The target was an OmpR/PhoB-type domain-containing protein.

Target sequence: MIMKILFIDGAQKSLHYNNKKIMLTEKEFLMLELLLSKRKNNNIPIDEIITHVWSGRENTIVKGNVSQLTYRLRSKLSAIGDAIQISISMNSGGRCKVHRDAITIITTNNGILCLLLKSLLNINKNDAI

Starting antibody Fv, with heavy chain (HC) and light chain (LC) each numbered sequentially: VH: QVQLQESGPGLVKPSETLSLTCTVSGFSVSDYELHWVRQAPGKGLEWLGVIDPEGYTVYNTPFTSRLTISVDTSKNQFSLKLSSVTAADTAVYYCARTDEMSLAHWGQGTLVTVSS VL: EIVLTQSPDFQSVTPKEKVTITCRASQSILNLLHWYQQKPDQSPKLLIKHATTLVSGIPSRFSGSGSGTDFTLTINSLEAEDAATYYCQQAYDLPLTFGQGTKLEIK

Here is the predicted structure of the unmutated complex.
Amino acid sequence: MIMKILFIDGAQKSLHYNNKKIMLTEKEFLMLELLLSKRKNNNIPIDEIITHVWSGRENTIVKGNVSQLTYRLRSKLSAIGDAIQISISMNSGGRCKVHRDAITIITTNNGILCLLLKSLLNINKNDAI
Amino acid sequence: QVQLQESGPGLVKPSETLSLTCTVSGFSVSDYELHWVRQAPGKGLEWLGVIDPEGYTVYNTPFTSRLTISVDTSKNQFSLKLSSVTAADTAVYYCARTDEMSLAHWGQGTLVTVSS
Amino acid sequence: EIVLTQSPDFQSVTPKEKVTITCRASQSILNLLHWYQQKPDQSPKLLIKHATTLVSGIPSRFSGSGSGTDFTLTINSLEAEDAATYYCQQAYDLPLTFGQGTKLEIK
């Protein structure tokens, strides 16, 4: 009966779930965007993450940078209710795996549309996290 | 039944390497971020570093040149080596594992004294 | 690195009274703050996660509040076994950091 909605505001780079709001950095948003774009296969090689998130600077990025970014993103997802869970698998040669609850994901990068959708969906009062 | 237990020498001489092992049960070291934390006598908790499931480490800034954290998946253990120790490294050393990004599981701690 | 400052450093408290311990972060850490209890010669024990969530098995007299930079641990009706040192810890970013600790003693 109650629909669970994760709203992703691409203009502000924020997540809205369980009446909570959390801001993402640009790199956290890019990582999450990539992980969600792979509908049939949620296992993403770490090298693909580096290319997507640090485009133009790949040669300066070590896997420890990916570990720190993954830690920050996982911490933020944990804080709003674990609608999306990220794990790293050693068995797949360093892949990030995504698990989802049964939820509806609504996302847009258009700032005006974000404001309209937040109003229509009654996504208001961003509790500080 | 998640359990962690530290082991290693209780006494280390100055300038030598402190070496500790954390033996775990109820989970695989290859599946979790694993941490070392220490506490000097009468002082607060100090985070030393973490090793992730890929084997990458992040160390607290003061320790970047002296600290090594590693994992042995065949023995289900992870370890700490701290080189060039001084009396300031005398502390109780804890290994810890996270649940939901909080340090929910701790070893009992082991006192390491640096003294000649 | 994110600095956590606890207040007070030490408090002597009569049983059954309310105790409040504060933790202030040097920058916003959202709700990514945890509280630990440490009794003498024991390892730390997680009490509160994500600023407000009571860990299973922890007595309901413990509660946490706050977000952003200012956080509070409250013990309603202090018990004798609550004599311990309490630490806040941020989980917003690496390196992880702890507050300096607050030691509670029973009068």

Every structure and binding outcome described here was predicted by computer, not measured.

HC Glu54Gly with LC Tyr92Phe was predicted to improve binding. In CDR-H2, Glu54 had only grazed the target, whereas glycine made a backbone-to-backbone hydrogen bond with target Met90, perhaps because the loop could approach more closely. In CDR-L3, Phe92 packed against target Arg72 and Lys76, which tyrosine had merely brushed, and its backbone bonded to target Ser75. Neither change could be credited alone, and the variant became the reference.

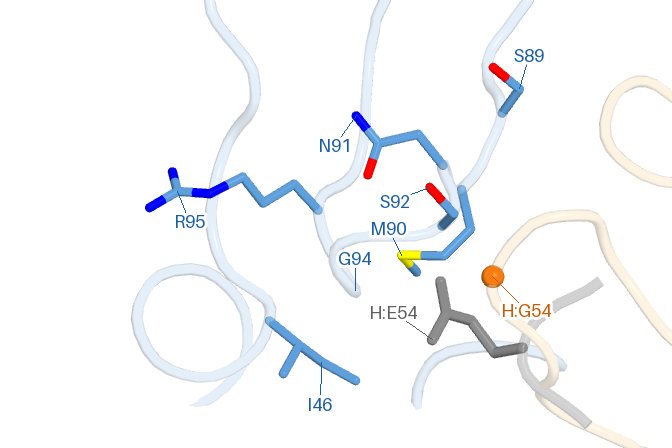
HC Glu54Gly, with the old side chain in gray, the new residue in orange and target residues including Ser89, Met90 and Arg95 in blue. These views use one predicted model apiece and draw its polar contacts as dashes; the discussion ignores those that don't recur across predictions.

The HC Val58Asn variant was expected to keep roughly the affinity of the reference. This CDR-H2 residue stayed at the fringe, with valine skimming target Ser67 and asparagine skimming Gly64, Ser67 and Gln68. Elsewhere, HC Glu33 and Tyr56 gained packing while LC Phe92 lost its new contacts. The change was not kept.

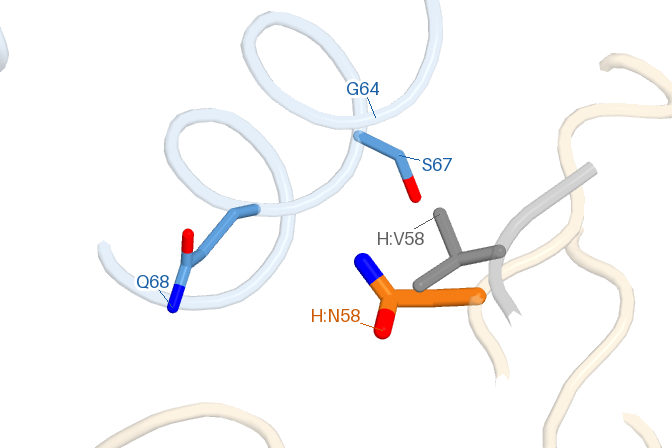
HC Val58Asn beside target Gly64, Ser67 and Gln68.

Scored HC Gly54Leu with HC Thr98Gln. Predicted verdict: gain. Leu54 traded glycine's backbone hydrogen bond for packing against target Ile46, Ile88, Met90 and Gly94, a largely nonpolar patch that plausibly suited leucine. In CDR-H3, Thr98 had made no steady contact, and Gln98 only just reached target Tyr71 and Arg74. Leucine looked the likelier contributor, although the changes were not separated. Both entered the reference.

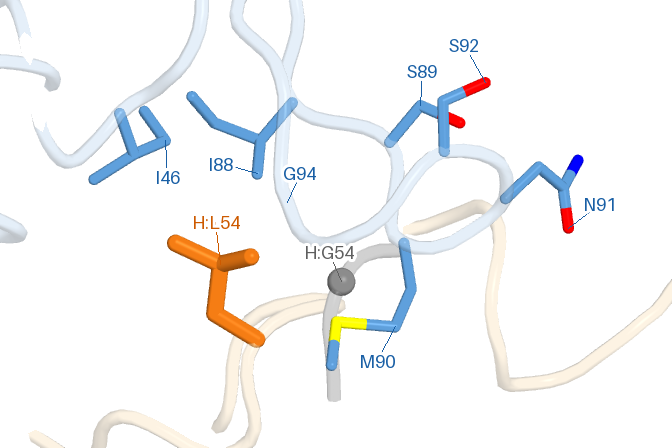
HC Gly54Leu among target Ile46, Ile88, Met90 and Gly94.

With HC Leu54Trp and HC Tyr56Arg engineered in, the binder was predicted to be a far looser partner. Leu54 had occupied the nonpolar patch, and Tyr56 had rested against target Lys63 and Val66. The variant could not be placed reliably, so crowding by tryptophan and repulsion between arginine and target Lys63 remained guesses. The reference stood.

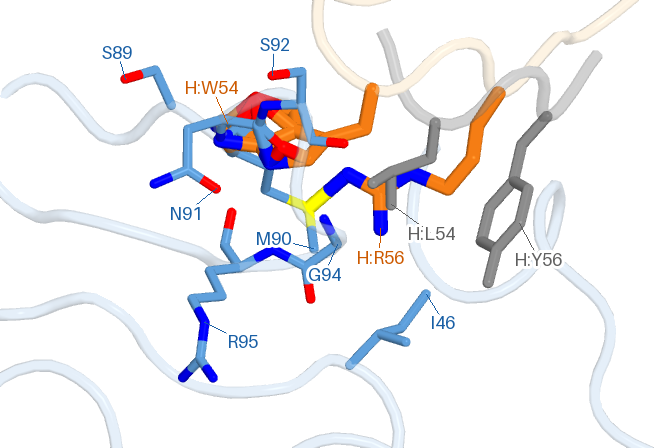
HC Leu54Trp and HC Tyr56Arg, shown with target Ile46, Met90 and Gly94.

I called HC Leu54Glu a heavy loser for predicted binding. Glutamate touched and hydrogen-bonded to target Ser89 but gave up leucine's packing with Ile46, Ile88, Met90 and Gly94. A polar contact apparently could not replace coverage of that hydrophobic surface, so Leu54 stayed.

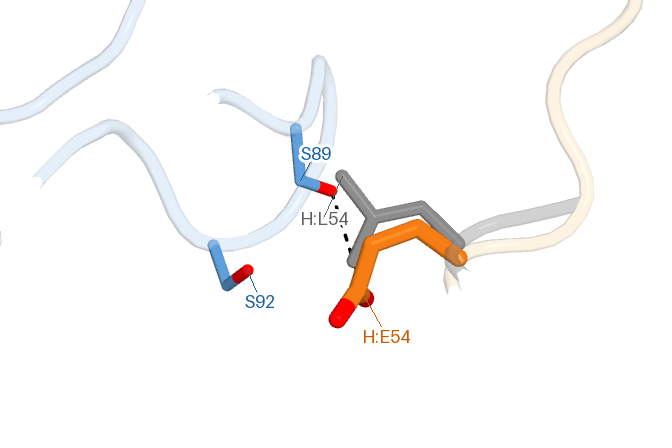
HC Leu54Glu near target Ser89 and Ser92, with the old binder laid onto the new pose.

HC Glu33Asp probably improved binding, according to the prediction. Both acids formed a salt bridge from CDR-H1 to target Arg74. With aspartate, HC Pro53 gained packing with target Asn91 and a backbone-to-backbone hydrogen bond with Ser92, while LC His50 settled against target Ser78. HC Pro53 and Leu54 left target Ile88, and HC Glu100 no longer sat near the like charge of target Asp82. The shorter acid may have reseated the binder while preserving the bridge. This variant became the reference.

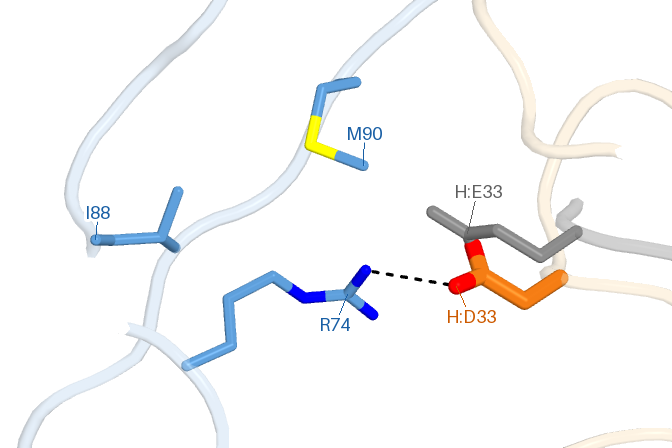
HC Glu33Asp with target Arg74, Ile88 and Met90.

The variant carrying HC Tyr56Asp and HC Glu100Gly was expected to lose affinity. Asp56 kept contact with target Lys63 but not Val66, and Gly100 in CDR-H3 gave up packing against target Ile84, only grazing Arg74. Lost side-chain surface was a plausible cause, and neither change was retained.

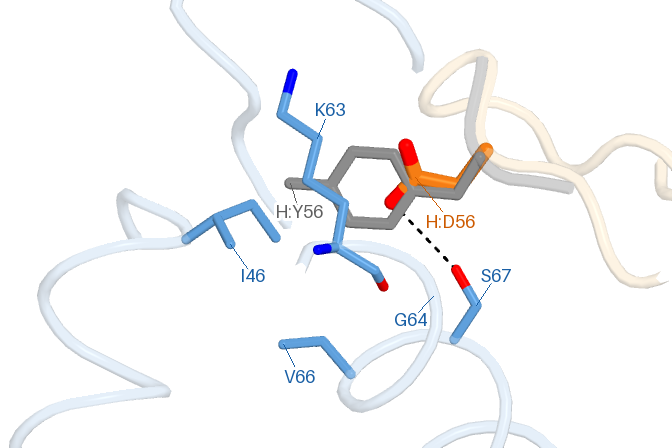
HC Tyr56Asp near target Lys63, Val66 and Ser67.

Scored LC Asn31Gln with LC Phe92Trp. Computed verdict: loss. In CDR-L1, Gln31 preserved asparagine's packing on target Ala79 and the hydrogen bond to its backbone. Trp92 lay against target Ile22 and Lys76 and bonded through its backbone to Ser75, where Phe92 had by now been making only light contact. These local contacts did not explain the loss, though HC Pro53 did part from target Asn91 and Ser92. The reference was unchanged.

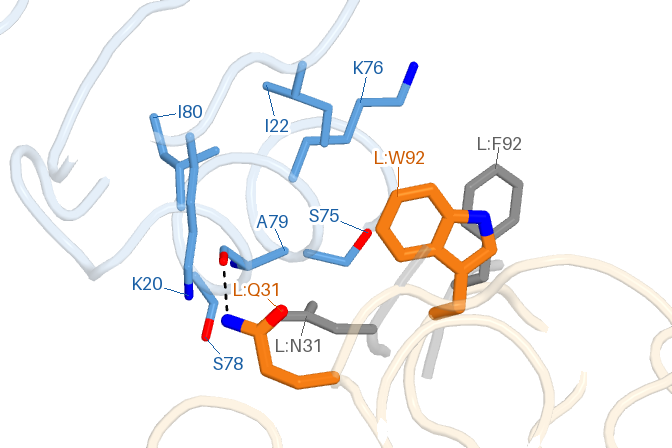
LC Phe92Trp and LC Asn31Gln with target Ile22, Ser75, Lys76 and Ala79.

Engineering in HC Tyr56Gln and HC Met101His gave the target a much looser partner in the model. In CDR-H3, His101 kept methionine's packing with target Tyr71, Arg74, Ser75 and Ser78, and added hydrogen bonds to the backbone of Tyr71 and Ser75. However, Gln56 lost target Val66, and HC Pro53 lost its hold on target Met90, Asn91 and Ser92. Replacing hydrophobic surface with more polar groups may have been costly at either position. Both changes were dropped.

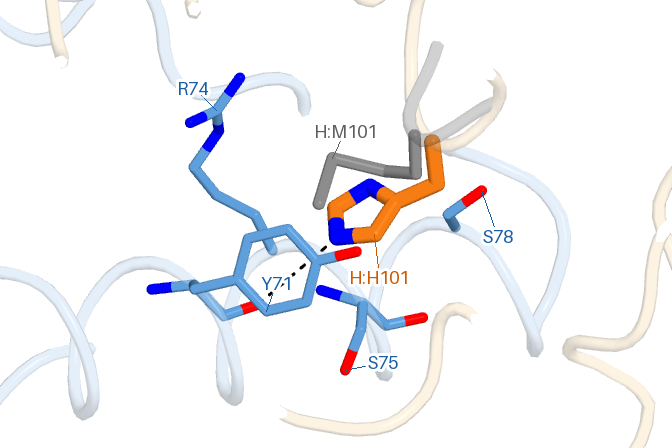
HC Met101His against target Tyr71, Arg74, Ser75 and Ser78.

I rated HC Tyr56Trp with LC Leu32Ile a loser for modelled binding. Trp56 kept target Lys63 and Val66 and added Ser67, while Ile32 in CDR-L1 met target Ser75 and Ala79 as leucine had. The only contact lost was the backbone bond between HC Pro53 and target Ser92, suggesting that one of the new shapes disturbed the fit. The reference held.

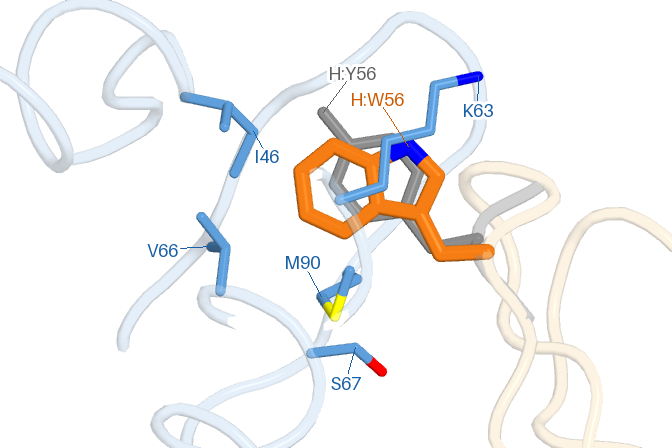
HC Tyr56Trp alongside target Lys63, Val66 and Ser67.

LC Asn31Leu was predicted to impair binding. Asparagine had packed against target Ala79 and hydrogen-bonded to its backbone, whereas leucine only brushed target Lys20 and Ala79. LC His50 also lost its packing with target Ser78. Leucine's side chain cannot form hydrogen bonds, which likely accounted for the loss, and Asn31 was kept.

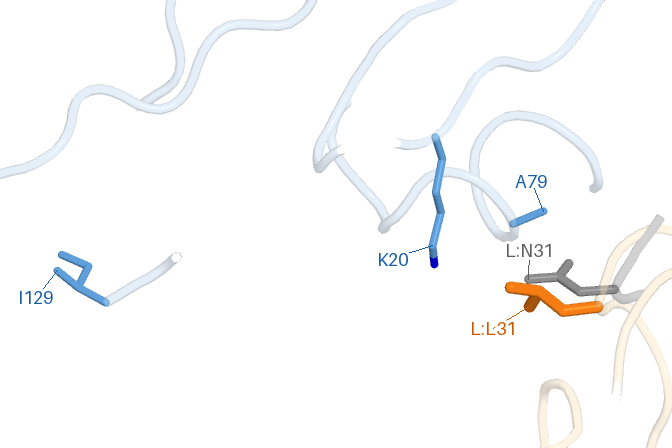
LC Asn31Leu near target Lys20, Ala79 and Ile129.

The variant with HC Tyr56Asp alone was expected to lose a great deal of affinity. Aspartate stayed against target Lys63 and hydrogen-bonded to Ser67 but lost Val66. HC Pro53 came away from target Met90, Asn91 and Ser92, and HC Glu100 again approached target Asp82. That repulsion might explain why the earlier pairing with HC Glu100Gly had fared less badly. The tyrosine ring seemed worth more than a negative charge beside target Lys63, and it remained.

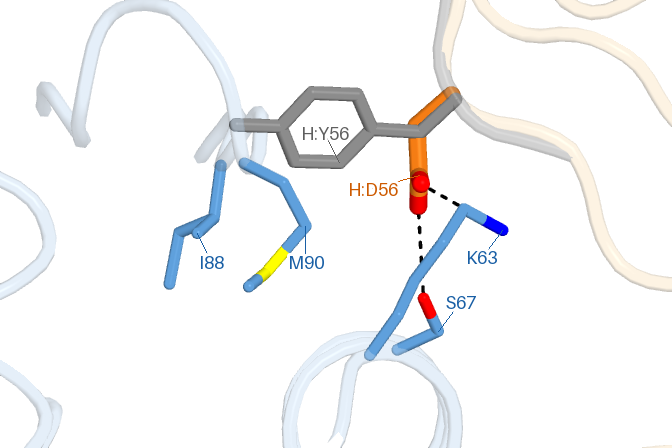
HC Tyr56Asp with target Lys63, Ser67 and Met90, with the old binder laid onto the new pose.

Scored LC Leu96Ala. Predicted verdict: neutral. This CDR-L3 leucine had leaned on target Tyr71, while alanine made no steady contact. The contact appeared dispensable, perhaps because HC Met101 and LC Leu94 also covered that ring. The reference kept Leu96.

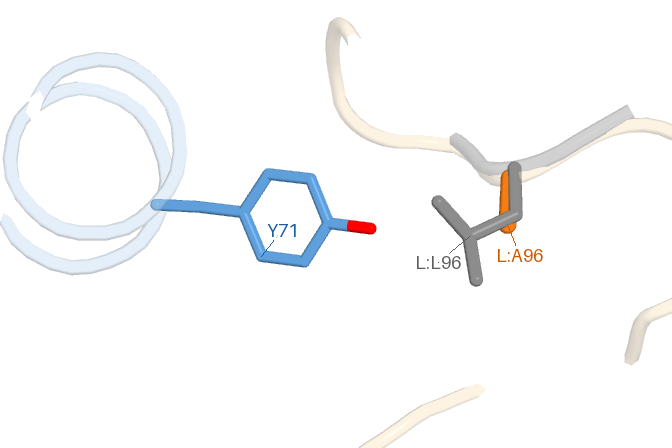
LC Leu96Ala beside target Tyr71.

Once HC Pro53Ile and HC Glu100Tyr were built in, the binder was modelled as a looser partner. Ile53 only skimmed target Ser89 and Met90, losing proline's packing with Met90 and Asn91 and its backbone bond to Ser92. Tyr100 met target Ser78 in place of Ile84. Proline's rigidity may have shaped CDR-H2 for the target strand, but its effect was not isolated. Neither change was adopted.

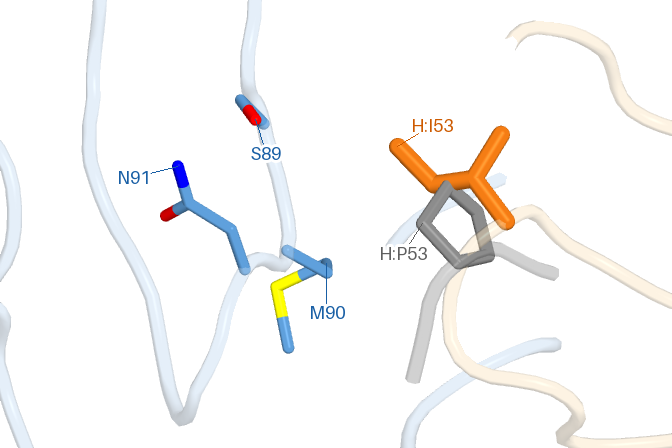
HC Pro53Ile next to target Ser89, Met90 and Asn91.

I judged HC Asp52Glu with LC Ala91Asp a loser for predicted binding, by a wide margin. HC Asp52 had rested on target Met90, and the backbone of LC Ala91 had bonded to target Ser75. No dependable pose emerged, leaving no new contacts to explain the result. Extra length in CDR-H2 or a buried charge in CDR-L3 could have been responsible. The reference stayed.

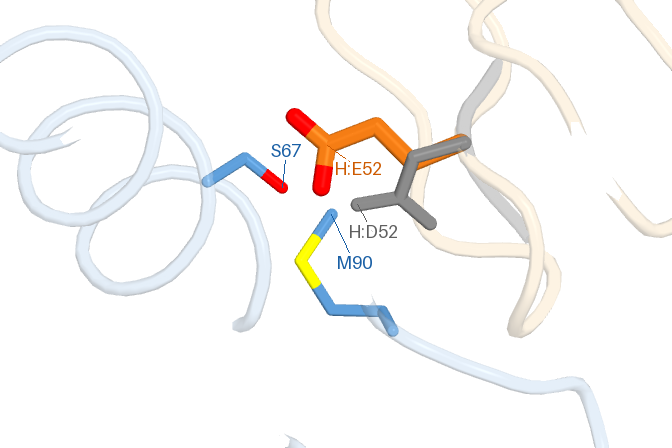
HC Asp52Glu near target Ser67 and Met90, with the variant laid onto the earlier design's pose.

LC Phe92Asp with LC Leu94Met was predicted to impair binding severely. Asp92, like phenylalanine, touched the target helix only lightly. Met94 kept leucine's packing with target Gln68 and Tyr71 but lost the backbone hydrogen bond to Gln68, and HC Pro53 lost target Asn91 and Ser92. The missing bonds or a poorly solvated aspartate may have contributed, and the pair was set aside.

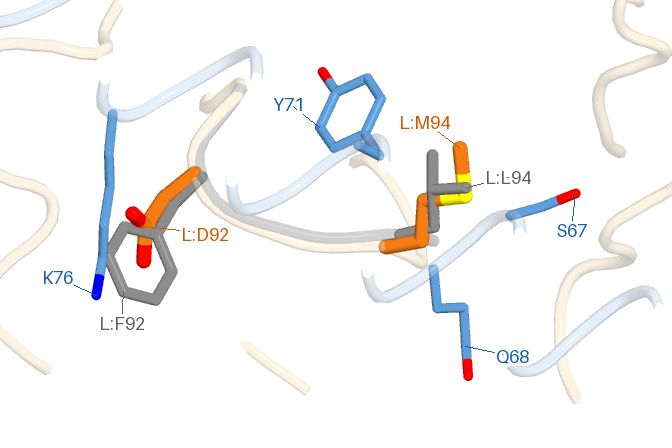
LC Leu94Met and LC Phe92Asp with target Gln68, Tyr71 and Lys76.

The best design overall carried HC Glu33Asp, HC Glu54Leu, HC Thr98Gln and LC Tyr92Phe. It was predicted to bind far better than the start, with moderate confidence in its modelled interface.

Final sequence: VH: QVQLQESGPGLVKPSETLSLTCTVSGFSVSDYDLHWVRQAPGKGLEWLGVIDPLGYTVYNTPFTSRLTISVDTSKNQFSLKLSSVTAADTAVYYCARQDEMSLAHWGQGTLVTVSS VL: EIVLTQSPDFQSVTPKEKVTITCRASQSILNLLHWYQQKPDQSPKLLIKHATTLVSGIPSRFSGSGSGTDFTLTINSLEAEDAATYYCQQAFDLPLTFGQGTKLEIK

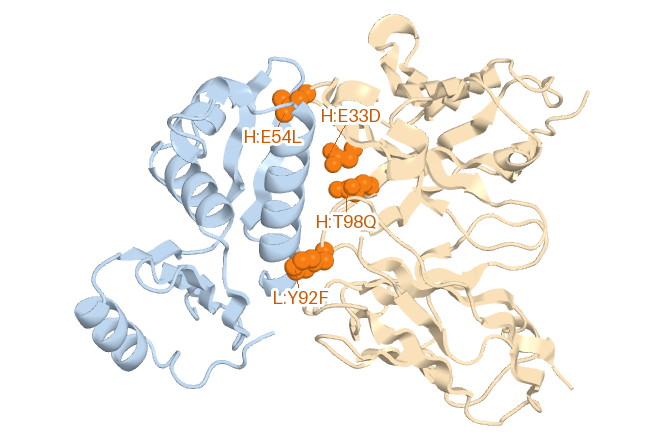
The whole final complex, with the target in pale blue, the binder in pale orange and the side chains that differ from the start as orange spheres.

The predictions favored a binder that held both the target helix around Tyr71 and the strand around Met90. On the heavy chain, that meant a short acid at 33 for target Arg74, a medium-sized hydrophobic residue such as leucine at 54 for target Ile46 and Met90, and tyrosine at 56 for target Lys63 and Val66. On the light chain, it meant asparagine at 31 to bond with the backbone of target Ala79. Paired changes gave less direct support for HC Asp52, Pro53 and Met101 and for LC Leu32, Ala91, Phe92 and Leu94. LC Asp93 formed a salt bridge with target Arg72 but was never varied, while HC 58 and LC 96 each tolerated the change tried.

The predictions disfavored acids at HC 54 or 56, leucine at LC 31 and, less certainly, added bulk in CDR-H2 or acids at LC 91 or 92. Many losing variants broke the backbone bond between HC Pro53 and target Ser92, and new hydrogen bonds elsewhere did not rescue their predicted binding.